Engineer: The binder covers a patch of RuvC, the crossover junction endodeoxyribonuclease of Agrobacterium fabrum, where a helical face rich in methionine and isoleucine lies beside two strands and their connecting loop.

The target sequence is: MQKTIRIIGIDPGLRRTGWGVIDTLGNSLRFVASGTVTSDGDMDLASRLCQLHDGLAEIVHSHQPDEAAVEQTFVNKDAVATLKLGQARGIAMLVPARAGLPVFEYAPNAVKKAVIGVGHGEKQQIHMMLKILMPKAEFKGNDAADALAIAICHAHNRGGDRMRRLLAAG

The starting minibinder, with 82 residues, is: MSDEFPAEELLENLKYARRIFKKYERIFFRKFRRLIADGSRKAKKELRDTIRNYRELKRDYKKYMRERTAAYLRQLAKELRQ

Here is the predicted structure of the unmutated complex.
Amino acid sequence: MQKTIRIIGIDPGLRRTGWGVIDTLGNSLRFVASGTVTSDGDMDLASRLCQLHDGLAEIVHSHQPDEAAVEQTFVNKDAVATLKLGQARGIAMLVPARAGLPVFEYAPNAVKKAVIGVGHGEKQQIHMMLKILMPKAEFKGNDAADALAIAICHAHNRGGDRMRRLLAAG
Amino acid sequence: MSDEFPAEELLENLKYARRIFKKYERIFFRKFRRLIADGSRKAKKELRDTIRNYRELKRDYKKYMRERTAAYLRQLAKELRQ
Repeated sequence: MQKTIRIIGIDPGLRRTGWGVIDTLGNSLRFVASGTVTSDGDMDLASRLCQLHDGLAEIVHSHQPDEAAVEQTFVNKDAVATLKLGQARGIAMLVPARAGLPVFEYAPNAVKKAVIGVGHGEKQQIHMMLKILMPKAEFKGNDAADALAIAICHAHNRGGDRMRRLLAAG
Repeated sequence: MSDEFPAEELLENLKYARRIFKKYERIFFRKFRRLIADGSRKAKKELRDTIRNYRELKRDYKKYMRERTAAYLRQLAKELRQ
């Protein structure tokens, strides 16, 4: 018997961390909620990480997801930005893990492919397909939209492709 | 019994998805006509990318509609048997 599975997708960022919560049953998707957790740029790093932690913990508590999905870090030319993203990503993984959730990771091109059928695409094209795949989805800004895309990616991959991915990694 | 969201919800989702794609088509054809009228080398390059993106999105949309219509019909039949 299939059960509705609630997924939280998390798009890490030190200033802004996007989150999206969906339900999946069979091959169907239902929008639940989305938003952004922010940190105060005027505070020190430790305090900002606490703000991200506390905000995400509240979202996990409020929505009671069953599984979490986080986008993998893409290393860029800016070493400082890459480190800051890694720090935010640590919080994004820690919070659901501490809540007892299995945490899954997806590469950026896999997330895009899950939404628009290819691993590349313009932001507007991705957002248009998000609305097709997740009717009545509400999101403010790019971070929430990206987090919903991560959640959809996990919904599509959680059952059929898990073993394939474990073997490829191993 | 196969578990799925209510047939009414699935139908509403199909109707909504169709509206979103039709909106995208109107935007695409407006851009297509503008680039054709421009005719410059830059416009021709952008036109190729625009056509490719439209074809890819239309393919994904058609796949979504086929799969979701089948799911809707299966769920509707299940509910009518009650």

Analyst: Its two helices lie across that face, and its N-terminal loop reaches the strands. All structures and binding effects here are computed, with nothing measured in an assay. Each step is compared with the incumbent, the best design so far.

Engineer: What does aspartate in place of the binder's Glu12 do?

Analyst: Predicted binding stays about level, so the start remains the incumbent. In helix 1, glutamate only grazes the target's Lys136, whereas aspartate forms a salt bridge with it. Elsewhere, binder Tyr64 loses a hydrogen bond to the target backbone.

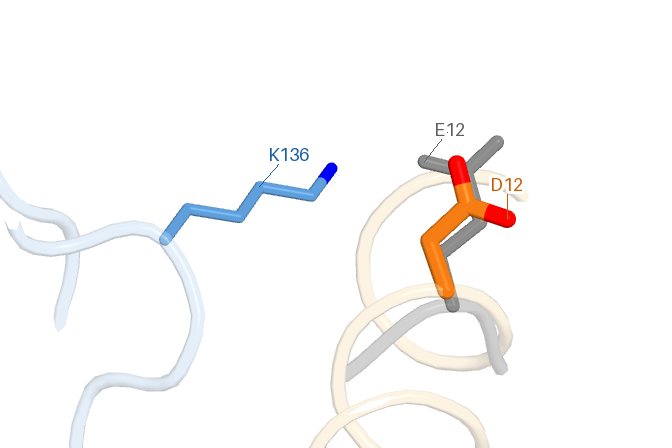
Aspartate in place of Glu12, with the old side chain gray, the new one orange and the target's Lys136 blue. In every panel, a dashed line is a polar contact in that particular model; some don't hold up in repeat predictions, and the text doesn't count them.

Engineer: And tyrosine in place of Leu10, with glutamate in place of Arg68?

Analyst: That is a predicted loss. Leu10 in helix 1 brushes the target's Ser28, while Arg68 in helix 2 hydrogen-bonds to that serine and rests against neighbouring Asn27. The variant cannot be placed reliably, so contacts cannot show which change is responsible.

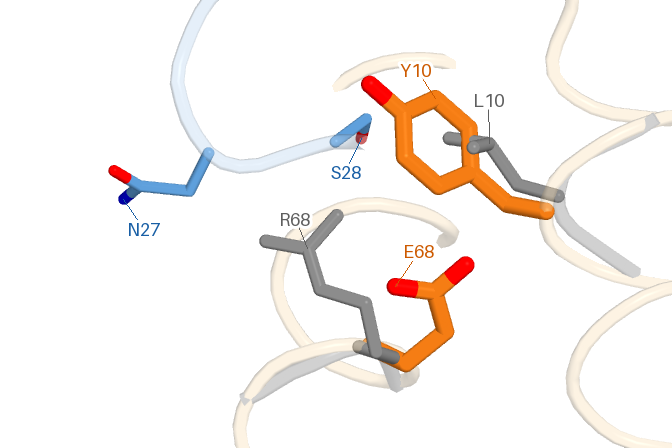
Tyrosine in place of Leu10 and glutamate in place of Arg68, overlaid on the earlier pose beside target Asn27 and Ser28.

Engineer: What about leucine in place of Asn13?

Analyst: A large loss is predicted. Asn13, in helix 1, lies against the target's Pro135. Leucine is similar in size, so the polar amide may matter, but the variant's pose is too uncertain to confirm that.

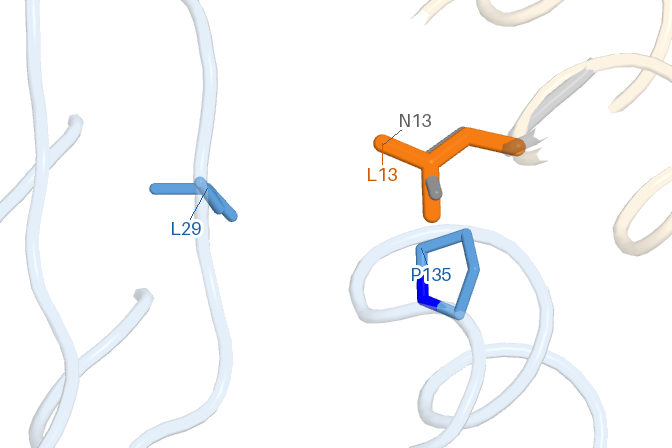
Leucine in place of Asn13, overlaid on the earlier pose beside target Leu29 and Pro135.

Engineer: How does alanine in place of Asp60 fare?

Analyst: It brings a large predicted gain and becomes the incumbent. Aspartate in helix 2 sits against the target's Met129; alanine touches both Met129 and Ile116. Binder Leu57 also reaches target Met128, though Tyr64 loses its hydrogen bond. Shielding a carboxylate from water is costly, so removing one from this hydrophobic patch probably explains the gain.

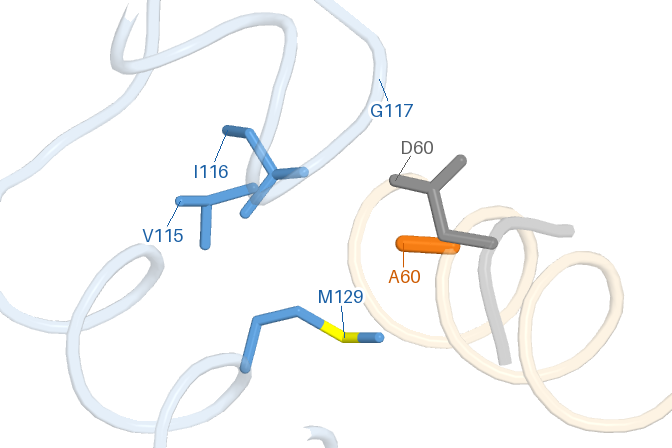
Alanine in place of Asp60, with target Val115, Ile116, Gly117 and Met129.

Engineer: And aspartate in place of Tyr16?

Analyst: Another large predicted gain follows, and the change is carried forward with Ala60. The tyrosine in helix 1 leans on the target's Pro135 and Lys136. Aspartate keeps the proline contact and forms a salt bridge with the lysine, suggesting that a small acidic group suits this loop better than a bulky ring.

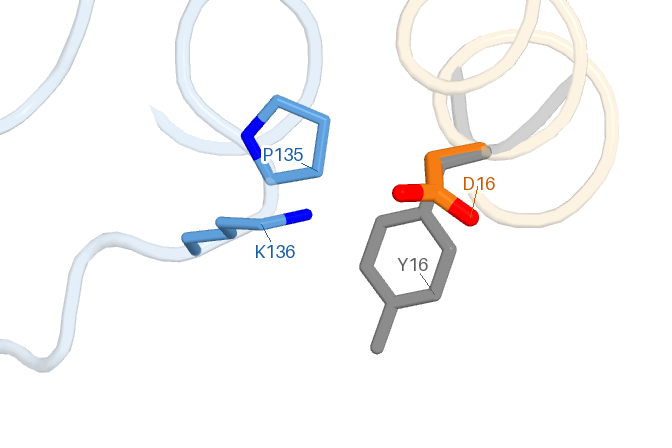
Aspartate in place of Tyr16, with target Pro135 and Lys136.

Engineer: What comes of asparagine in place of Glu12, with glycine in place of Arg68?

Analyst: The prediction hardly moves, and neither is kept. Position 12 has no lasting target contact either way. Glycine gives up arginine's contacts with target Asn27 and Ser28, while binder Glu4 gains a hydrogen bond to the Asn27 backbone, perhaps compensating.

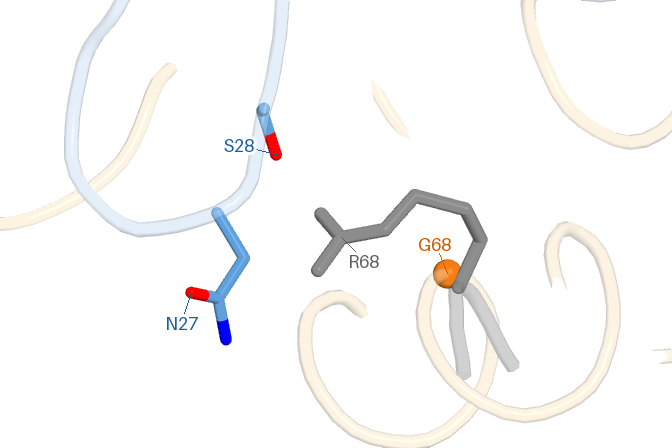
Glycine in place of Arg68, with target Asn27 and Ser28.

Engineer: How about aspartate in place of Glu4, with glycine in place of Ala60?

Analyst: It is roughly a predicted tie, so the incumbent stays. Either acid in the binder's loop hydrogen-bonds to target Ser28. Glycine loses the target's Ile116 and scarcely reaches Met129, which suggests that alanine's advantage comes mostly from removing aspartate, although the paired change leaves some doubt.

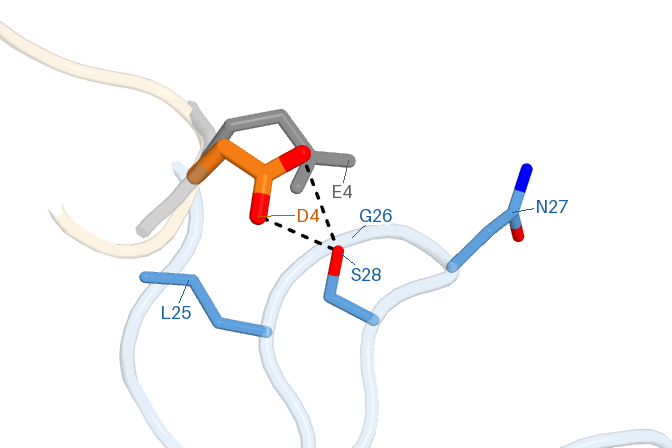
Aspartate in place of Glu4, with target Leu25, Gly26, Asn27 and Ser28.

Engineer: And glutamate in place of Ser2?

Analyst: No real difference is predicted, and serine stays. This loop position goes from having no stable contact to skimming the target's Gln2, Gly26 and Asn27, apparently too lightly to matter.

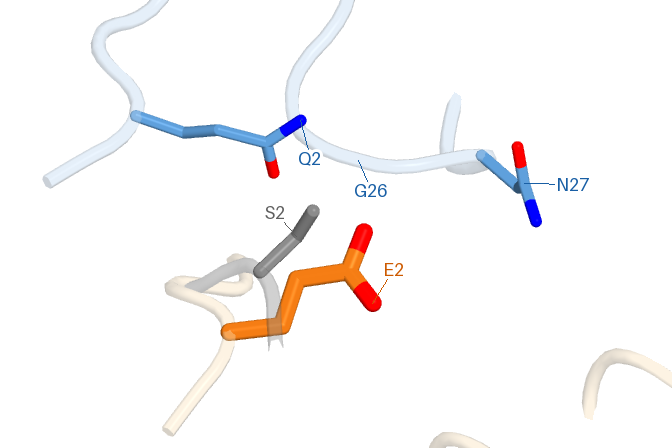
Glutamate in place of Ser2, with target Gln2, Gly26 and Asn27.

Engineer: What about methionine in place of Ile20, with threonine in place of Phe28?

Analyst: Together they give a large predicted loss. Both sit in helix 1. Methionine keeps isoleucine's contacts with target Lys131 and Ile132 but misses Pro135, and threonine loses the ring's contact with target Met128. Poorer hydrophobic coverage is a plausible cause, but neither change is isolated.

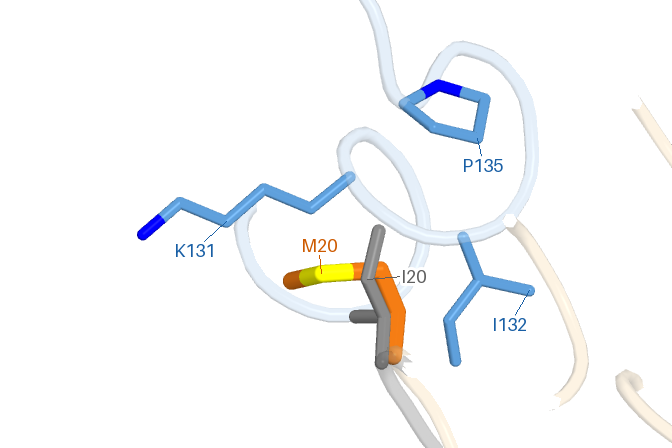
Methionine in place of Ile20, with target Lys131, Ile132 and Pro135.

Engineer: And tyrosine in place of Ser2, with glutamine in place of Phe5?

Analyst: Here too the predicted loss is large. Ser2 has no regular partner, but Phe5 spreads over the target's strands, touching Asp23, Thr24, Leu25, Ser28, Leu29 and Arg30. Trading that ring for a polar amide may be costly, though the variant has no dependable pose and the tyrosine could contribute.

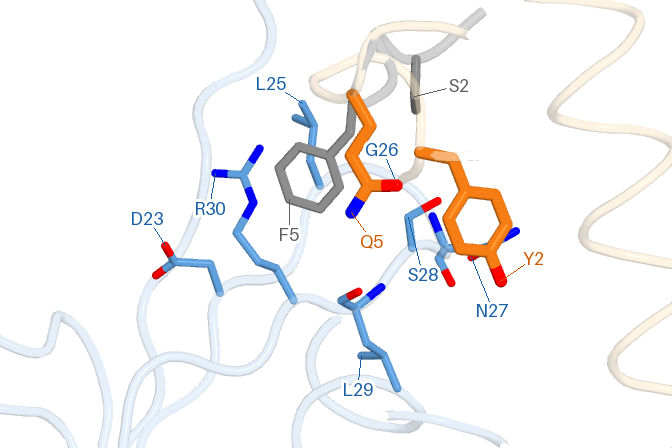
Tyrosine in place of Ser2 and glutamine in place of Phe5, overlaid on the earlier pose beside target Asp23, Leu25, Ser28 and Arg30.

Engineer: What happens with histidine in place of Tyr64 and glutamine in place of Arg68?

Analyst: The pair yields a predicted gain, and both join the incumbent. In helix 2, histidine retains tyrosine's contact with target Leu133. Glutamine keeps the hydrogen bond to target Ser28, nestles against it and adds a bond to the Asn27 backbone, as does binder Glu4. A shorter, neutral side chain may fit this turn better, but the credit belongs to the pair.

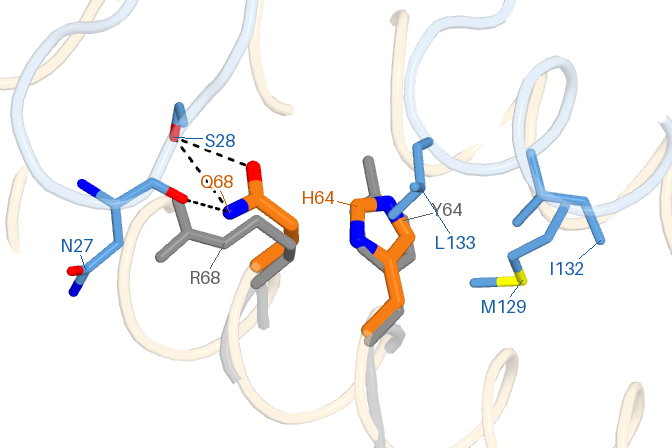
Histidine in place of Tyr64 and glutamine in place of Arg68, with target Asn27, Ser28, Met129, Ile132 and Leu133.

Engineer: And tyrosine in place of Phe5?

Analyst: Modelled binding is much the same, so phenylalanine remains. Tyrosine touches less of the target's strands but still covers Leu25, Ser28 and Arg30, which seems sufficient for an aromatic ring here.

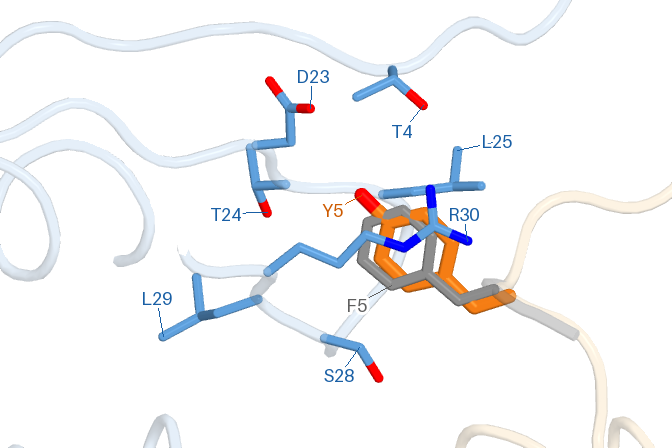
Tyrosine in place of Phe5, with target residues including Leu25, Ser28 and Arg30.

Engineer: What does valine in place of Ile20 do?

Analyst: It is about neutral in the prediction and is not adopted. In this incumbent, isoleucine touches target Lys131 and Pro135; valine touches Lys131 and Ile132. Losing the proline contact is therefore unlikely to be the whole explanation for the earlier step with methionine.

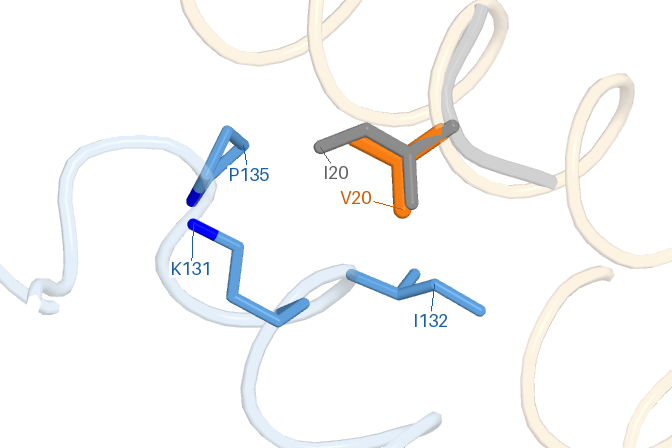
Valine in place of Ile20, with target Lys131, Ile132 and Pro135.

Engineer: How about arginine in place of Phe5, with leucine in place of Ala60?

Analyst: The result is a large predicted loss. Arginine hydrogen-bonds to target Ser28 and the backbones of Asp23 and Leu29, but brings its positive charge close to the target's Arg30. Leucine keeps alanine's contacts and adds target Gly117, while binder Glu4 loses its hold on the turn. Charge repulsion, crowding at position 60 or both could be responsible.

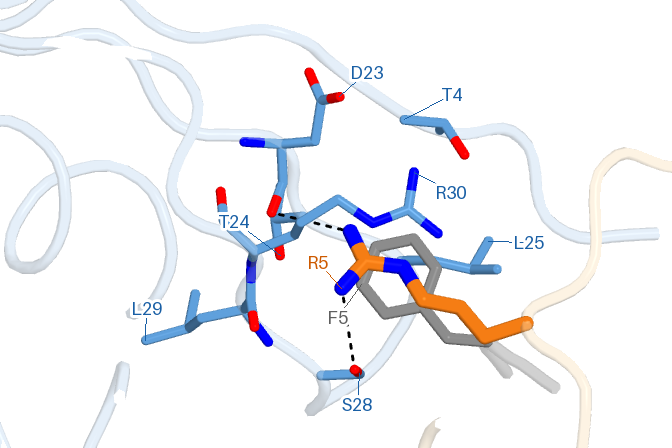
Arginine in place of Phe5, with target residues including Asp23, Ser28, Leu29 and Arg30.

Engineer: And methionine in place of Phe5?

Analyst: Neither a clear gain nor a loss is predicted, and the incumbent stands. Like tyrosine, methionine covers target Leu25, Ser28 and Arg30, so a ring appears optional. Binder Glu4 loses its contacts here as well, while binder Asp3 picks up target Lys3 and Thr4.

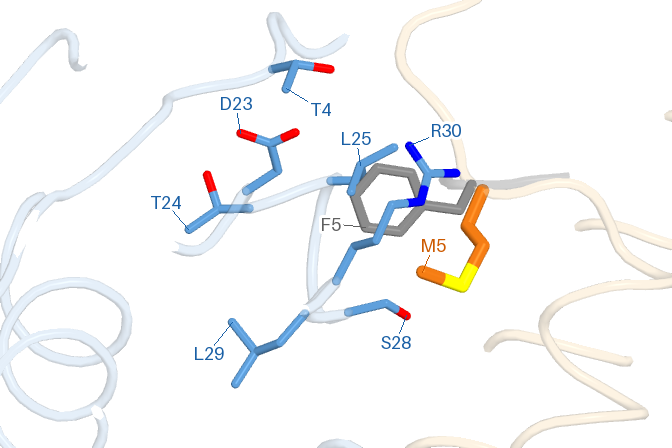
Methionine in place of Phe5, with target residues including Thr4, Leu25, Ser28 and Arg30.

Engineer: What about methionine in place of Asp3?

Analyst: Predicted binding holds steady, and aspartate stays. Both side chains in this loop position only brush the target around Gln2 and Leu25, probably leaving little surface for methionine to bury.

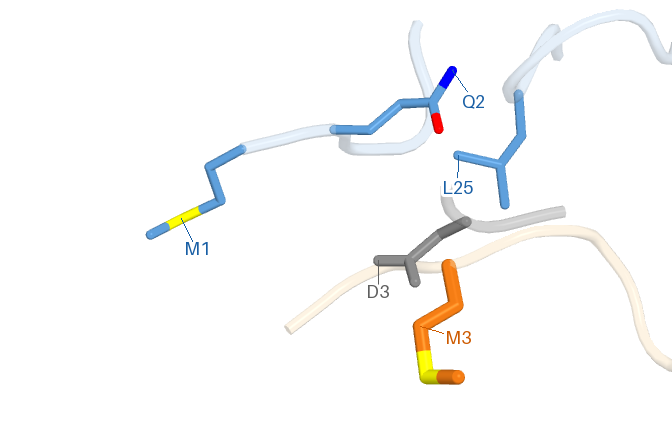
Methionine in place of Asp3, with target Met1, Gln2 and Leu25.

Engineer: And threonine in place of Phe21?

Analyst: It comes out about even in the prediction and is not kept. The ring in helix 1 rests on target Ile132, which threonine hardly reaches. Binder Tyr61 also leaves Ile132, and binder Asn53 loses its hydrogen bond to target Glu122. The contacts do not explain why this costs so little.

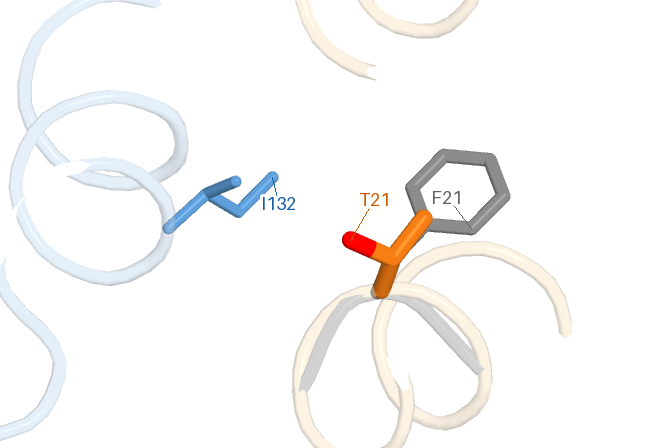
Threonine in place of Phe21, with target Ile132.

Engineer: Which design ranks best overall?

Analyst: The one carrying Asp16, Ala60, His64 and Gln68, a large predicted gain over the start with a confidently modelled interface.

Its sequence is: MSDEFPAEELLENLKDARRIFKKYERIFFRKFRRLIADGSRKAKKELRDTIRNYRELKRAYKKHMREQTAAYLRQLAKELRQ

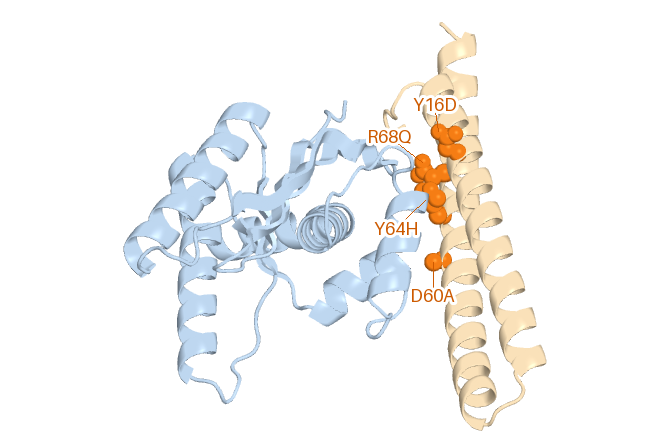
The whole final complex, with the target pale blue, the binder pale orange and side chains that differ from the start as orange spheres.

Engineer: So what does this target want from a binder?

Analyst: On the helical face, the predictions favor hydrophobic cover for target Ile116, Met128, Met129 and Ile132, supplied by binder residues including Tyr24, Phe28 and Leu57, with a small, uncharged residue at position 60. Beside target Pro135 and Lys136, they favor asparagine at binder position 13 and aspartate at 16, although the latter's salt bridge is absent from the final model and may not be its main benefit.

On the strands, they favor a large, mostly nonpolar side chain at binder position 5, whether phenylalanine, tyrosine or methionine, with binder Glu9 pairing with target Arg30. His64 and Gln68 are favored together, meeting target Leu133 and the turn at Asn27 and Ser28.

They argue against aspartate at 60, leucine at 13 and tyrosine at 16. Less certainly, because those changes come in pairs, they also argue against glutamine or arginine at 5 and against giving up the ring at 28.